Stepwise substitution of a minibinder against Paenibacillus pyridoxamine 5'-phosphate oxidase

The target was pyridoxamine 5'-phosphate oxidase from Paenibacillus.

Target sequence: MTEPVTALSDEMVLQLQSQPFVLLHNVDADSGYPTSSVISWVFAPDAKRIRFAVDGRSRLVRNMASRPDICLTVFSPCTAQAVYGKVRVLSDDLDGVPFRLVCYEAEIDTVRNAMFHGSRLAAVPEFEKTYDKRAADKLDGQVFEAIRKA

Starting minibinder: PSLKEQIKERLPDVDIDAIVEELLAGEETDESAPVVYLKFEEKIGPDIPIEVGKLIMDYYYEVKDQ

Predicted starting complex, target first:
């Protein structure tokens, strides 16, 4: 019997340091439904922690205040992985960015393979921001610097 | 001082209410903060100090939520 996986692989850490996108799942504070949200301001400082920032006006803030348990779905070559953890607030108003972001740190509990037996991910999903690329890169730079320093 | 007064002190040549009114008049959907901020940058200029940008965005949402 293998032990549960409780940390990110080296490959996942590198991926989560390269301006990734992930799905964030939490429990809606009002309805109790599981949620699914694409987030991209995500940075893993090491194999045991993932930081991310969300808009301070987002329903996600209320959800995580109500229940800190989350799951992050990470898409990688050939696979999808579910990262389970609990969040704490690192900053309720992240410094160094021109709008209010709440920055969380998730302490990883377990990492599970999300693929069913006999399958592999044929292509990693891609996303793009639909506003000006130069402006988007500037804002991303400010946000990721702020997250690394949090 | 109010957010509007703080913005006026830092950006005396900008009619912040005119810009906010224009953005809210054309915005029936829930645009994200980065998109809204970039619209302010388009109208004011690209070198808004970070703390002033935060005042502008706080003011935008103060007006929007009324």
């Amino acid at each position: 019997m293998t032990e549960p996986v409780t940390a990110l692989s080296d490959e996942m850490v590198l991926q989560l340091q390269s301006q990734p996108f992930v799905l964030l799942h939490n429990v809606d504070a009002d309805s109790g439904y599981p949620t699914s949200s694409v987030i991209s301001w995500v940075f893993a400082p090491d194999a045991k922690r993932i930081r991310f920032a969300v808009d301070g006006r987002s329903r996600l803030v209320r959800n995580m205040a109500s229940r800190p348990d989350i799951c992050l779905t990470v898409f990688s070559p050939c696979t999808a992985q579910a990262v389970y953890g609990k969040v704490r607030v690192l900053s309720d108003d992240l410094d160094g960015v021109p709008f209010r972001l709440v920055c969380y740190e998730a302490e990883i509990d377990t990492v599970r393979n999300a693929m069913f037996h006999g399958s592999r991910l044929a292509a990693v999903p891609e996303f793009e921001k639909t506003y000006d690329k130069r402006a988007a890169d500037k804002l991303d730079g400010q946000v990721f610097e702020a997250i690394r320093k949090a | 001082p109010s957010l509007k007064e703080q913005i006026k002190e830092r950006l005396p040549d900008v009619d912040i209410d005119a810009i906010v009114e224009e953005l809210l008049a054309g915005e029936e959907t829930d645009e994200s903060a980065p998109v809204v901020y970039l619209k302010f940058e388009e109208k004011i200029g690209p070198d808004i100090p970070i703390e002033v940008g935060k005042l502008i965005m706080d003011y935008y949402y103060e007006v929007k939520d009324q």

All structures and binding effects described here were computed, not measured.

1. The first substitution, Leu38His, replaced a leucine in the binder's third helix that lay against the target's Tyr131, Ala135 and Leu139. Relative to the starting design, it was predicted to favor complex formation, and the variant became the current lead. Histidine kept Tyr131 and Ala135 but exchanged Leu139 for Asp132, while the binder's Pro34 took over contact with Leu139 from Tyr37. A polar ring may have suited this partly charged surface better than leucine.

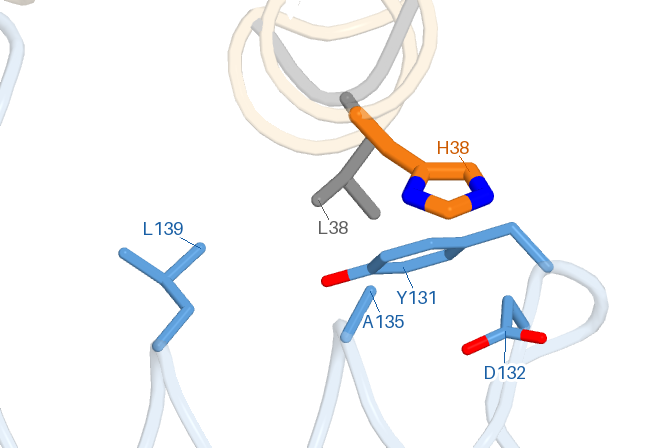
Leu38His beside the target's Tyr131, Asp132, Ala135 and Leu139, with the old side chain gray, the new one orange and target residues blue. Here and below, any dashes link polar atoms that lie close in one sampled model; the text follows the consensus of the predictions, so the two can differ.

2. His38Met+Lys54Ile altered that histidine and a lysine in the fourth helix. The lysine formed a salt bridge with the target's Asp93, hydrogen-bonded to the Leu94 and Pro98 backbones, and rested on Pro98 and Phe99. One would expect this variant to bind far more weakly than the current lead. Methionine reached the target's Ala136 and Leu139, but isoleucine retained only contact with Pro98. The lost polar anchoring was a plausible cause, although the two substitutions were not separated here.

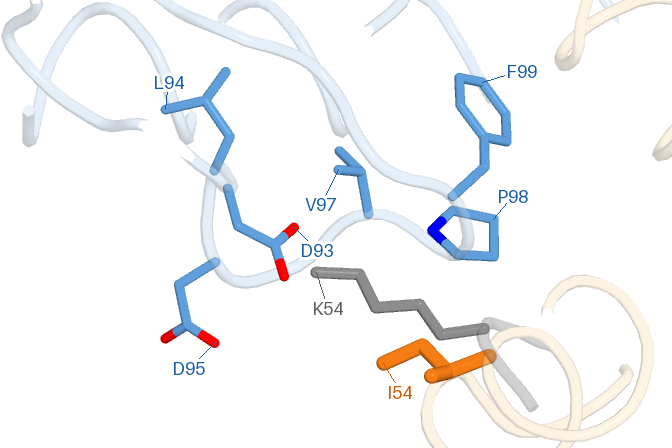
Lys54Ile near the target's Asp93, Leu94, Pro98 and Phe99.

3. Ala33Val+Val35Arg+Asp65Arg changed third-helix residues touching the target's Phe99 and Tyr131, respectively, and a fourth-helix aspartate paired with its Arg57. Predicted binding worsened. Val33 added contact with the target's Asp55, but Arg35 only grazed Thr130 and Tyr131, and Arg65 found no stable partner. Reversing a charge near the target's Arg57 may have hurt, even though the binder's Asp58 took up the salt bridge.

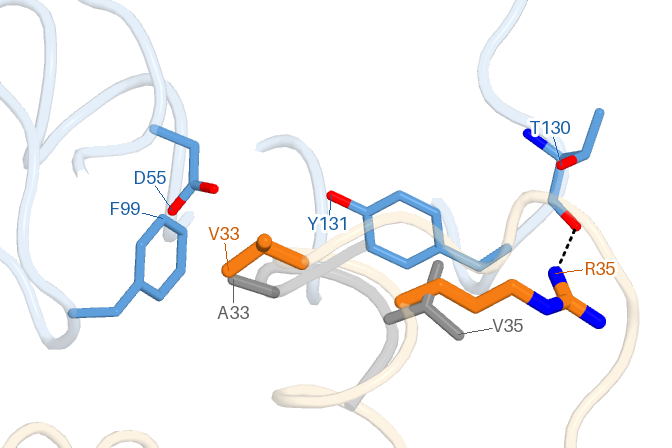
Ala33Val and Val35Arg with the target's Asp55, Phe99, Thr130 and Tyr131.

4. Lys54Ile was next made alone, removing the partner of the target's Asp93. The computed consequence was greatly weakened binding. Isoleucine kept its packing and backbone hydrogen bond with the target's Pro98 but lost Asp93, Leu94 and Phe99. This substitution could therefore have sufficed for the decline in step 2, presumably because a short, branched hydrocarbon could neither span the loop nor pair with its acid.

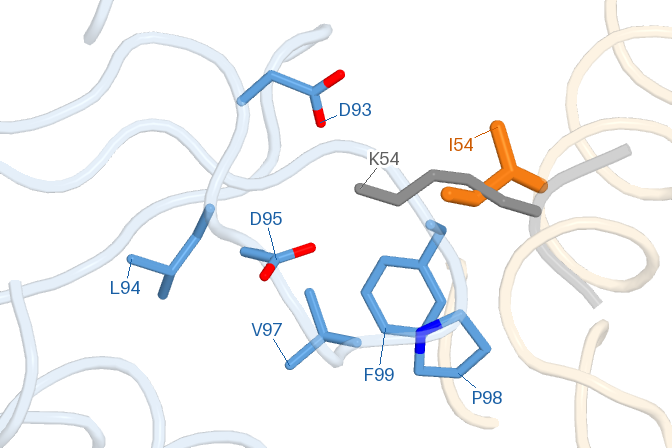
Lys54Ile against the target loop from Asp93 to Phe99.

5. Tyr37Leu+Glu41Tyr+Lys54Ile combined the same substitution with two in the third helix, where Tyr37 lay on the target's Pro98 and Phe99 and Glu41 paired with its Lys138. With these, modelled binding weakened sharply. The binder could not be placed reliably, so no new contacts could be assigned. Two salt-bridging residues had gone, but Lys54Ile alone had already caused a large decline.

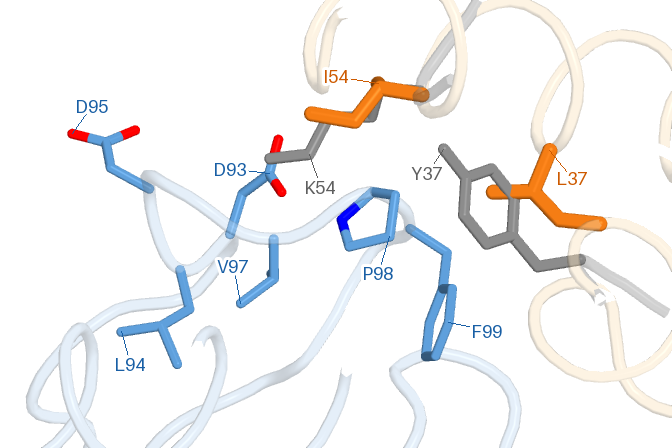
Lys54Ile and Tyr37Leu, laid onto the earlier design's pose, near the target's Asp93, Pro98 and Phe99.

6. Ala33Ser added a hydroxyl to a small binder residue touching the target's Phe99. In silico, affinity was essentially unaltered, and the substitution was not kept. Serine retained Phe99 and gained a hydrogen bond to the target's Asp55, whose benefit may have been offset by the cost of shedding water from both groups.

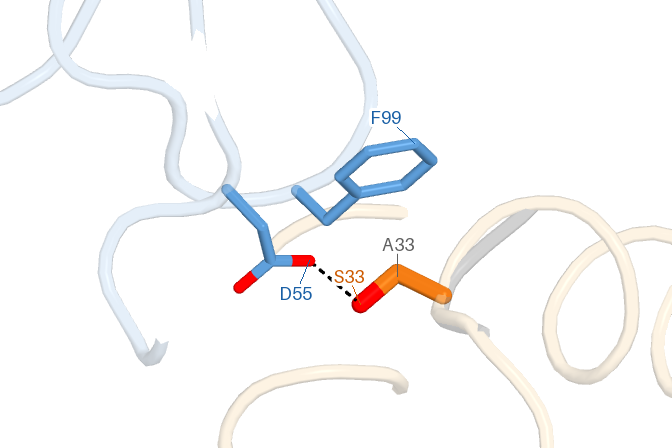
Ala33Ser with the target's Asp55 and Phe99.

7. His38Arg+Gly53Arg replaced the histidine on the target's Tyr131, Asp132 and Ala135, and a fourth-helix glycine that only brushed its Pro98. Relative to the current lead, the pair was predicted to disfavor complex formation strongly. No dependable binding arrangement emerged. A long, charged side chain might have crowded the interface where glycine had left room, but neither arginine was tested alone.

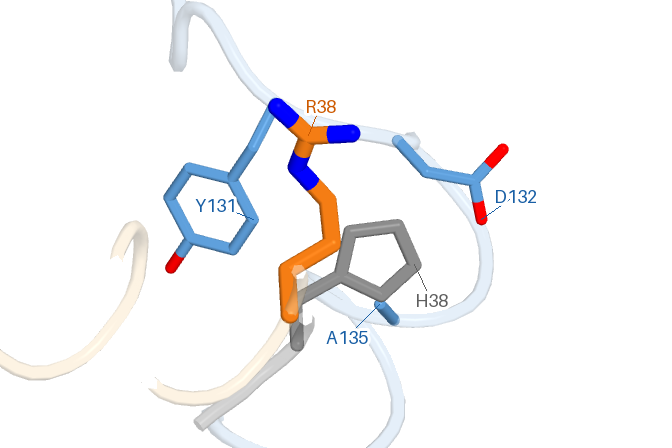
His38Arg beside the target's Tyr131, Asp132 and Ala135.

8. Met57Phe changed a fourth-helix residue that lay against the target's Phe99. One would expect this variant to bind more weakly than the current lead. The new ring touched the same residue, so the contacts did not explain the loss. Flexible methionine may simply have fitted the space better.

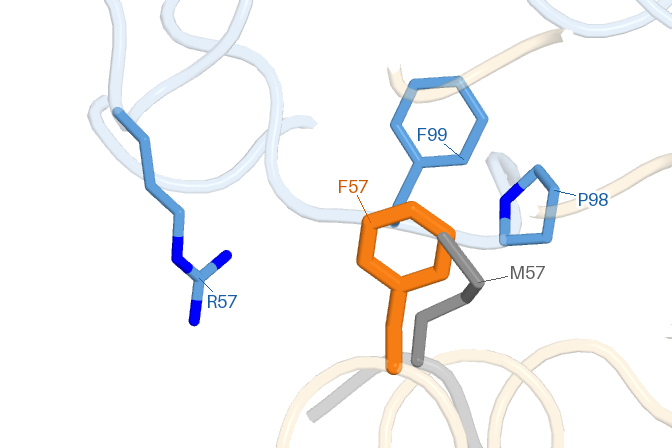
Met57Phe near the target's Arg57, Pro98 and Phe99.

9. Ala33Ser+Pro34Ala revisited the alanine on the target's Phe99 and changed the adjoining proline, which touched its Trp41, Phe99, Tyr131 and Leu139. Predicted binding improved, and the variant became the current lead. Ser33 hydrogen-bonded to the target's Asp55 through both side chain and backbone, while Ala34 kept only Phe99 and Tyr131. Since serine alone had been neutral, the gain apparently required Pro34Ala, by itself or in combination. Removing the proline ring may have let the helix settle closer to Asp55.

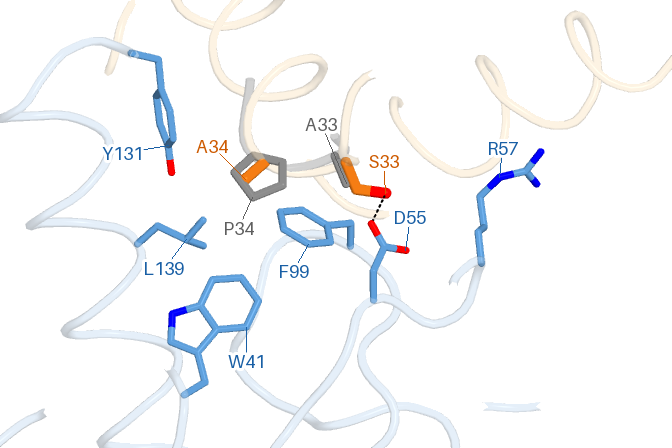
Pro34Ala and Ala33Ser among the target's Trp41, Asp55, Phe99, Tyr131 and Leu139.

10. Leu3Tyr+Lys54Arg altered a first-helix residue with no lasting target contact and the lysine paired with the target's Asp93. The computed consequence was preserved binding, and the current lead stood. Tyr3 also stayed off the interface. Arginine maintained the salt bridge and the contacts with Pro98 and Phe99, losing the Leu94 hydrogen bond but reaching the target's Arg100. Length and positive charge thus seemed to matter more than lysine itself.

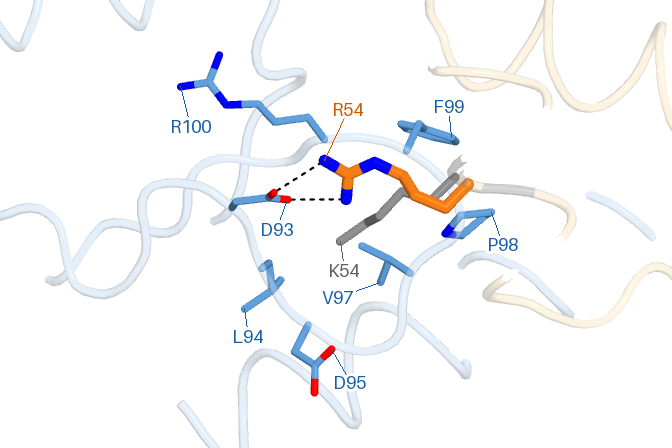
Lys54Arg with the target's Asp93, Leu94, Pro98, Phe99 and Arg100.

11. Ile50Leu+Lys54Leu+Asp65Glu changed three fourth-helix residues: the isoleucine on the target's Gly96, Val97 and Gln142, and the partners of its Asp93 and Arg57. With these, modelled binding weakened greatly. Leu50 traded Gln142 for Pro98, and Glu65 preserved its salt bridge. Leu54 still lay on Pro98 and Phe99 but lost Asp93 and Leu94, making it the likeliest, though unproven, cause.

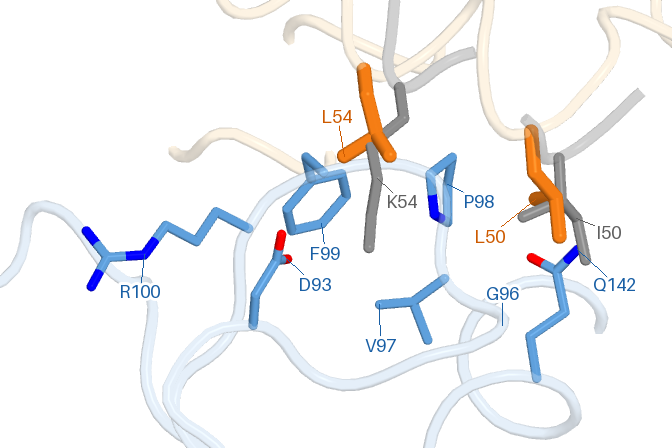
Lys54Leu and Ile50Leu near the target's Asp93, Gly96, Val97, Pro98 and Gln142.

12. Ser33Ile+Tyr37Phe+Tyr61Leu removed hydroxyl-bearing residues that touched, respectively, the target's Asp55 and Phe99, its Pro98 and Phe99, and its Arg57. In silico, affinity fell. Each replacement kept the same neighbors, but the hydrogen bonds to Asp55 disappeared, as did the binder's Ala34 contacts and the salt bridge from its Glu41 to Lys138. Bulk at position 33 may have displaced the third helix, although no substitution was isolated.

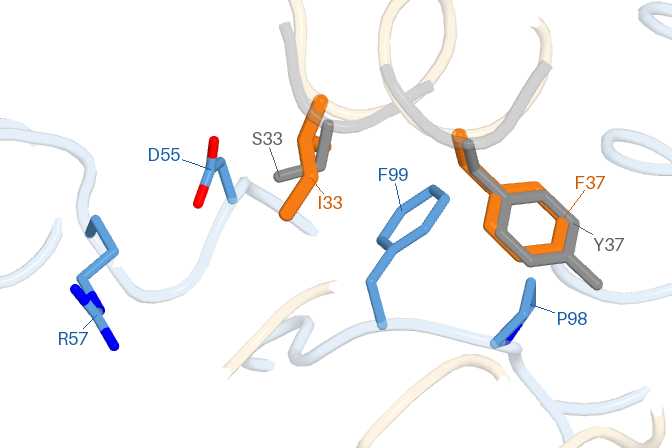
Ser33Ile and Tyr37Phe with the target's Asp55, Arg57, Pro98 and Phe99.

13. Tyr37Met+Lys54Tyr replaced two binder residues lying on the target's Pro98 and Phe99, the lysine also pairing with Asp93. Relative to the current lead, complex formation was predicted to be much less favorable. The model yielded no trustworthy placement. The result agreed with a need for positive charge at position 54, though losing the ring at position 37 may have contributed.

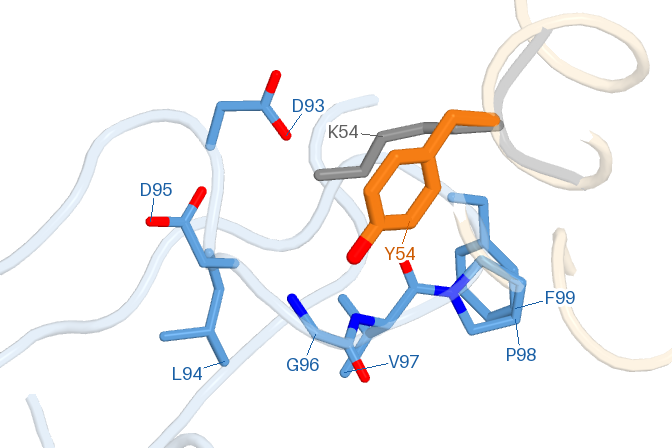
Lys54Tyr, laid onto the earlier design's pose, beside the target loop from Asp93 to Phe99.

14. Ala34Leu+His38Leu+Ile50Ser changed binder residues touching, respectively, the target's Phe99 and Tyr131; its Tyr131, Asp132 and Ala135; and its Gly96, Val97 and Gln142. One would expect binding about as tight as that of the current lead, which was retained. Leu34 kept both neighbors, Leu38 kept only Tyr131, and Ser50 lost Gln142. The binder's Glu41 gained a salt bridge with the target's Arg134, possibly compensating. The advantage of histidine in step 1 may therefore have depended on context.

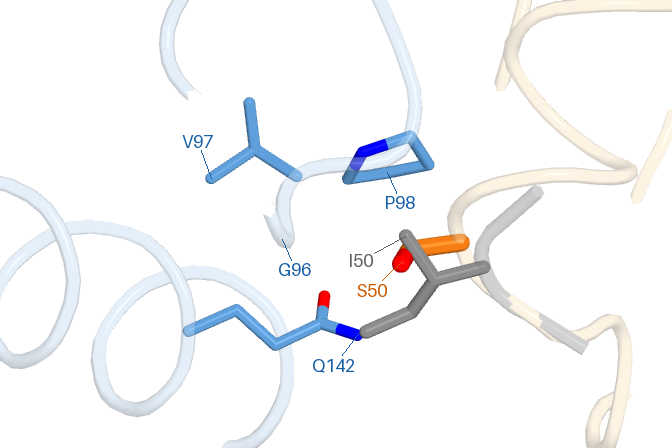
Ile50Ser near the target's Gly96, Val97, Pro98 and Gln142.

15. Val35Gly removed a binder side chain resting on the target's Tyr131. Predicted binding held, and the substitution was not adopted. Gly35 had no stable contact and the binder's Ala34 also left Tyr131, but His38 gained a hydrogen bond to it. The valine contact appeared minor or easily replaced.

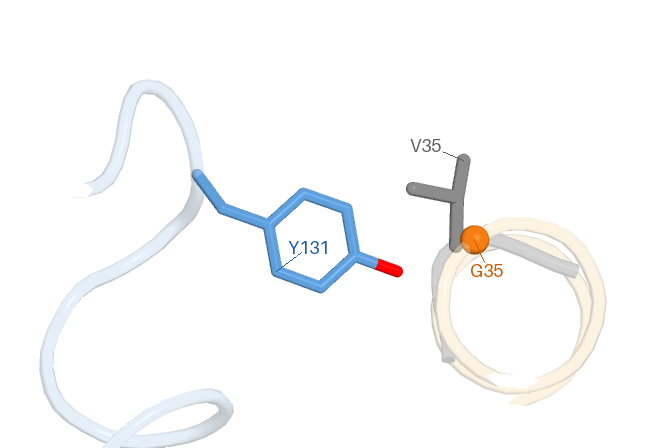
Val35Gly beside the target's Tyr131.

16. Leu23Val+Ile50Val+Lys54Arg altered a second-helix residue away from the target, the isoleucine on its Gly96, Val97 and Gln142, and the lysine paired with its Asp93. The computed consequence was strengthened binding, and the variant became the current lead. Val23 remained off the interface, and Val50 kept Gly96 and Val97. Arg54 held Asp93, Pro98 and Phe99 and added Arg100, without the former backbone hydrogen bonds. The binder's Lys64 approached the target's like-charged Arg57. These contacts did not clearly explain the gain, and because Lys54Arg had been part of a neutral pair in step 10, no single substitution could be credited.

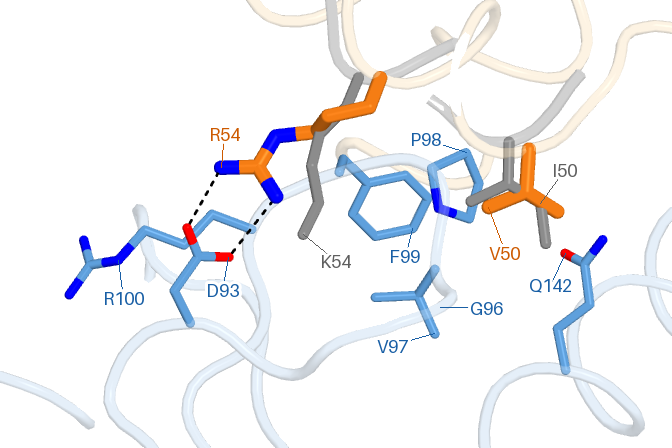
Lys54Arg and Ile50Val with the target's Asp93, Gly96, Val97, Phe99 and Arg100.

17. Glu51Asp shortened a fourth-helix residue that had no persistent target contact. With it, modelled binding held steady, and the current lead was unchanged. Aspartate likewise found no partner, as suited a conservative change outside the interface.

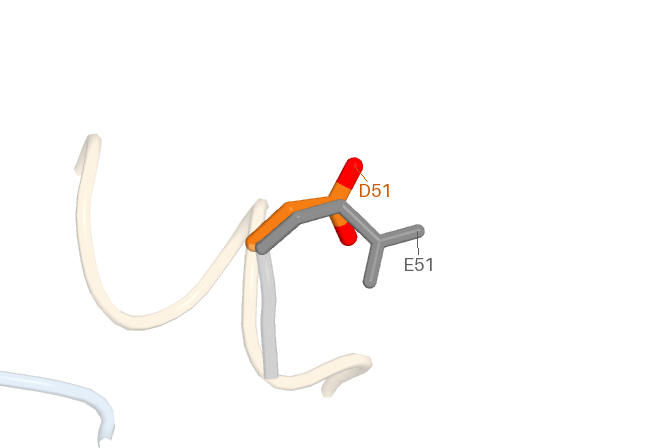
Glu51Asp, with no target residue close enough to be drawn.

18. Arg54Gly removed the side chain that paired with the target's Asp93 and lay along its Pro98, Phe99 and Arg100. In silico, affinity fell. Only a backbone hydrogen bond to Pro98 was present. The decline was smaller than with isoleucine in step 4, hinting that ill-fitting bulk added to the cost of losing the charge, although the backgrounds differed.

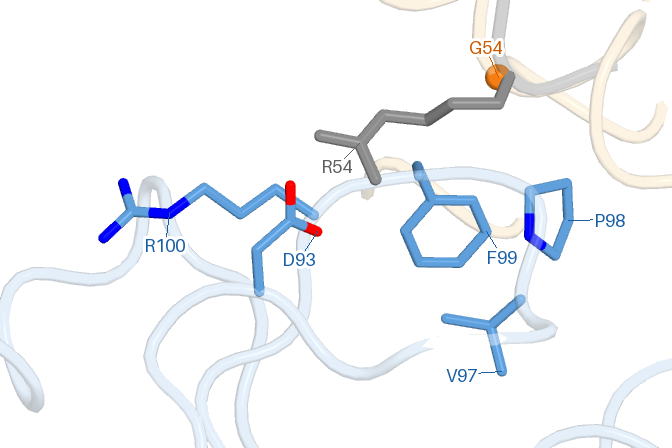
Arg54Gly near the target's Asp93, Pro98, Phe99 and Arg100.

19. Glu41Ala+Pro46Glu+Arg54Phe replaced the partners of the target's Lys138 and Asp93, along with a loop proline whose backbone hydrogen-bonded to Lys138. Relative to the current lead, these were predicted to disfavor complex formation strongly. Ala41 lost contact, Glu46 kept the backbone bond but lay near the target's like-charged Asp132, and Phe54 touched Asp93, Pro98 and Phe99 without a salt bridge. Two lost ion pairs and a new repulsion probably acted together.

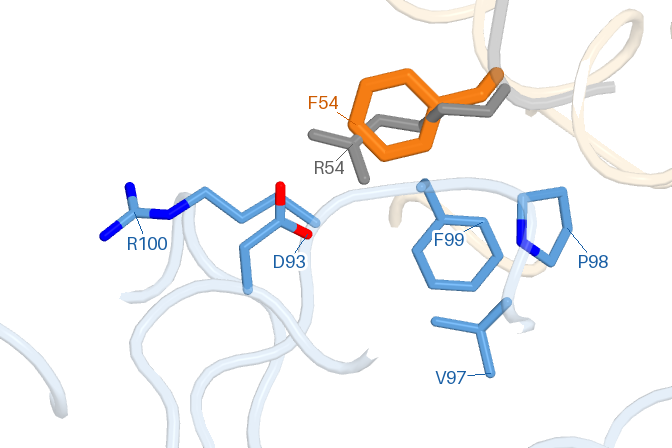
Arg54Phe with the target's Asp93, Pro98, Phe99 and Arg100.

The best design came from step 16 and carried Leu23Val+Ala33Ser+Pro34Ala+Leu38His+Ile50Val+Lys54Arg. It was predicted to bind far better than the starting design, through a confidently modelled interface.

Final minibinder: PSLKEQIKERLPDVDIDAIVEEVLAGEETDESSAVVYHKFEEKIGPDIPVEVGRLIMDYYYEVKDQ

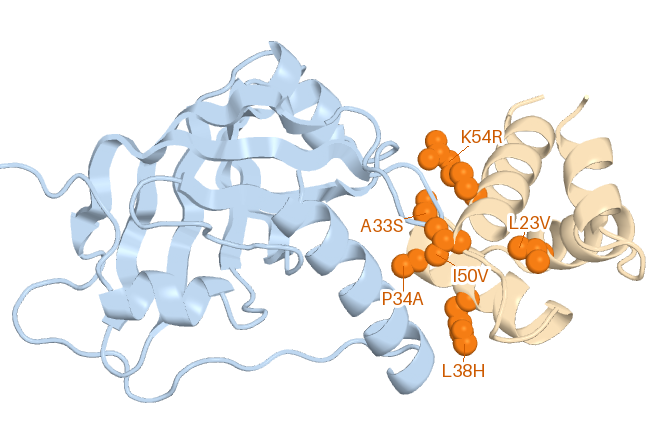
The final complex, with the target pale blue, the binder pale orange and side chains differing from the start as orange spheres.

Above all, the predictions favored lysine or arginine at binder position 54, long enough to lie along the target's Pro98 and Phe99 and pair with Asp93. Every variant with an uncharged residue there fared worse. Around the target's Phe99, they favored methionine over phenylalanine at binder position 57 and small residues at 33 and 34, with Ser33 hydrogen-bonding to Asp55, although leucine at 34 was tolerated in one combination. Histidine at 38 suited the target's Tyr131, Asp132 and Ala135, and valine at 50 sufficed against Gly96 and Val97. Positions 35 and 51 accepted the single changes tried.

The best design also retained Tyr37 on the target's Pro98 and Phe99, Glu41 and the Pro46 backbone against its Lys138, and Tyr61 and Asp65 against its Arg57, though none was tested alone. The predictions argued against uncharged bulk at 54 and, less certainly, against branched residues at 33, arginine at 38 or 53, and like charges introduced at 46 or 65.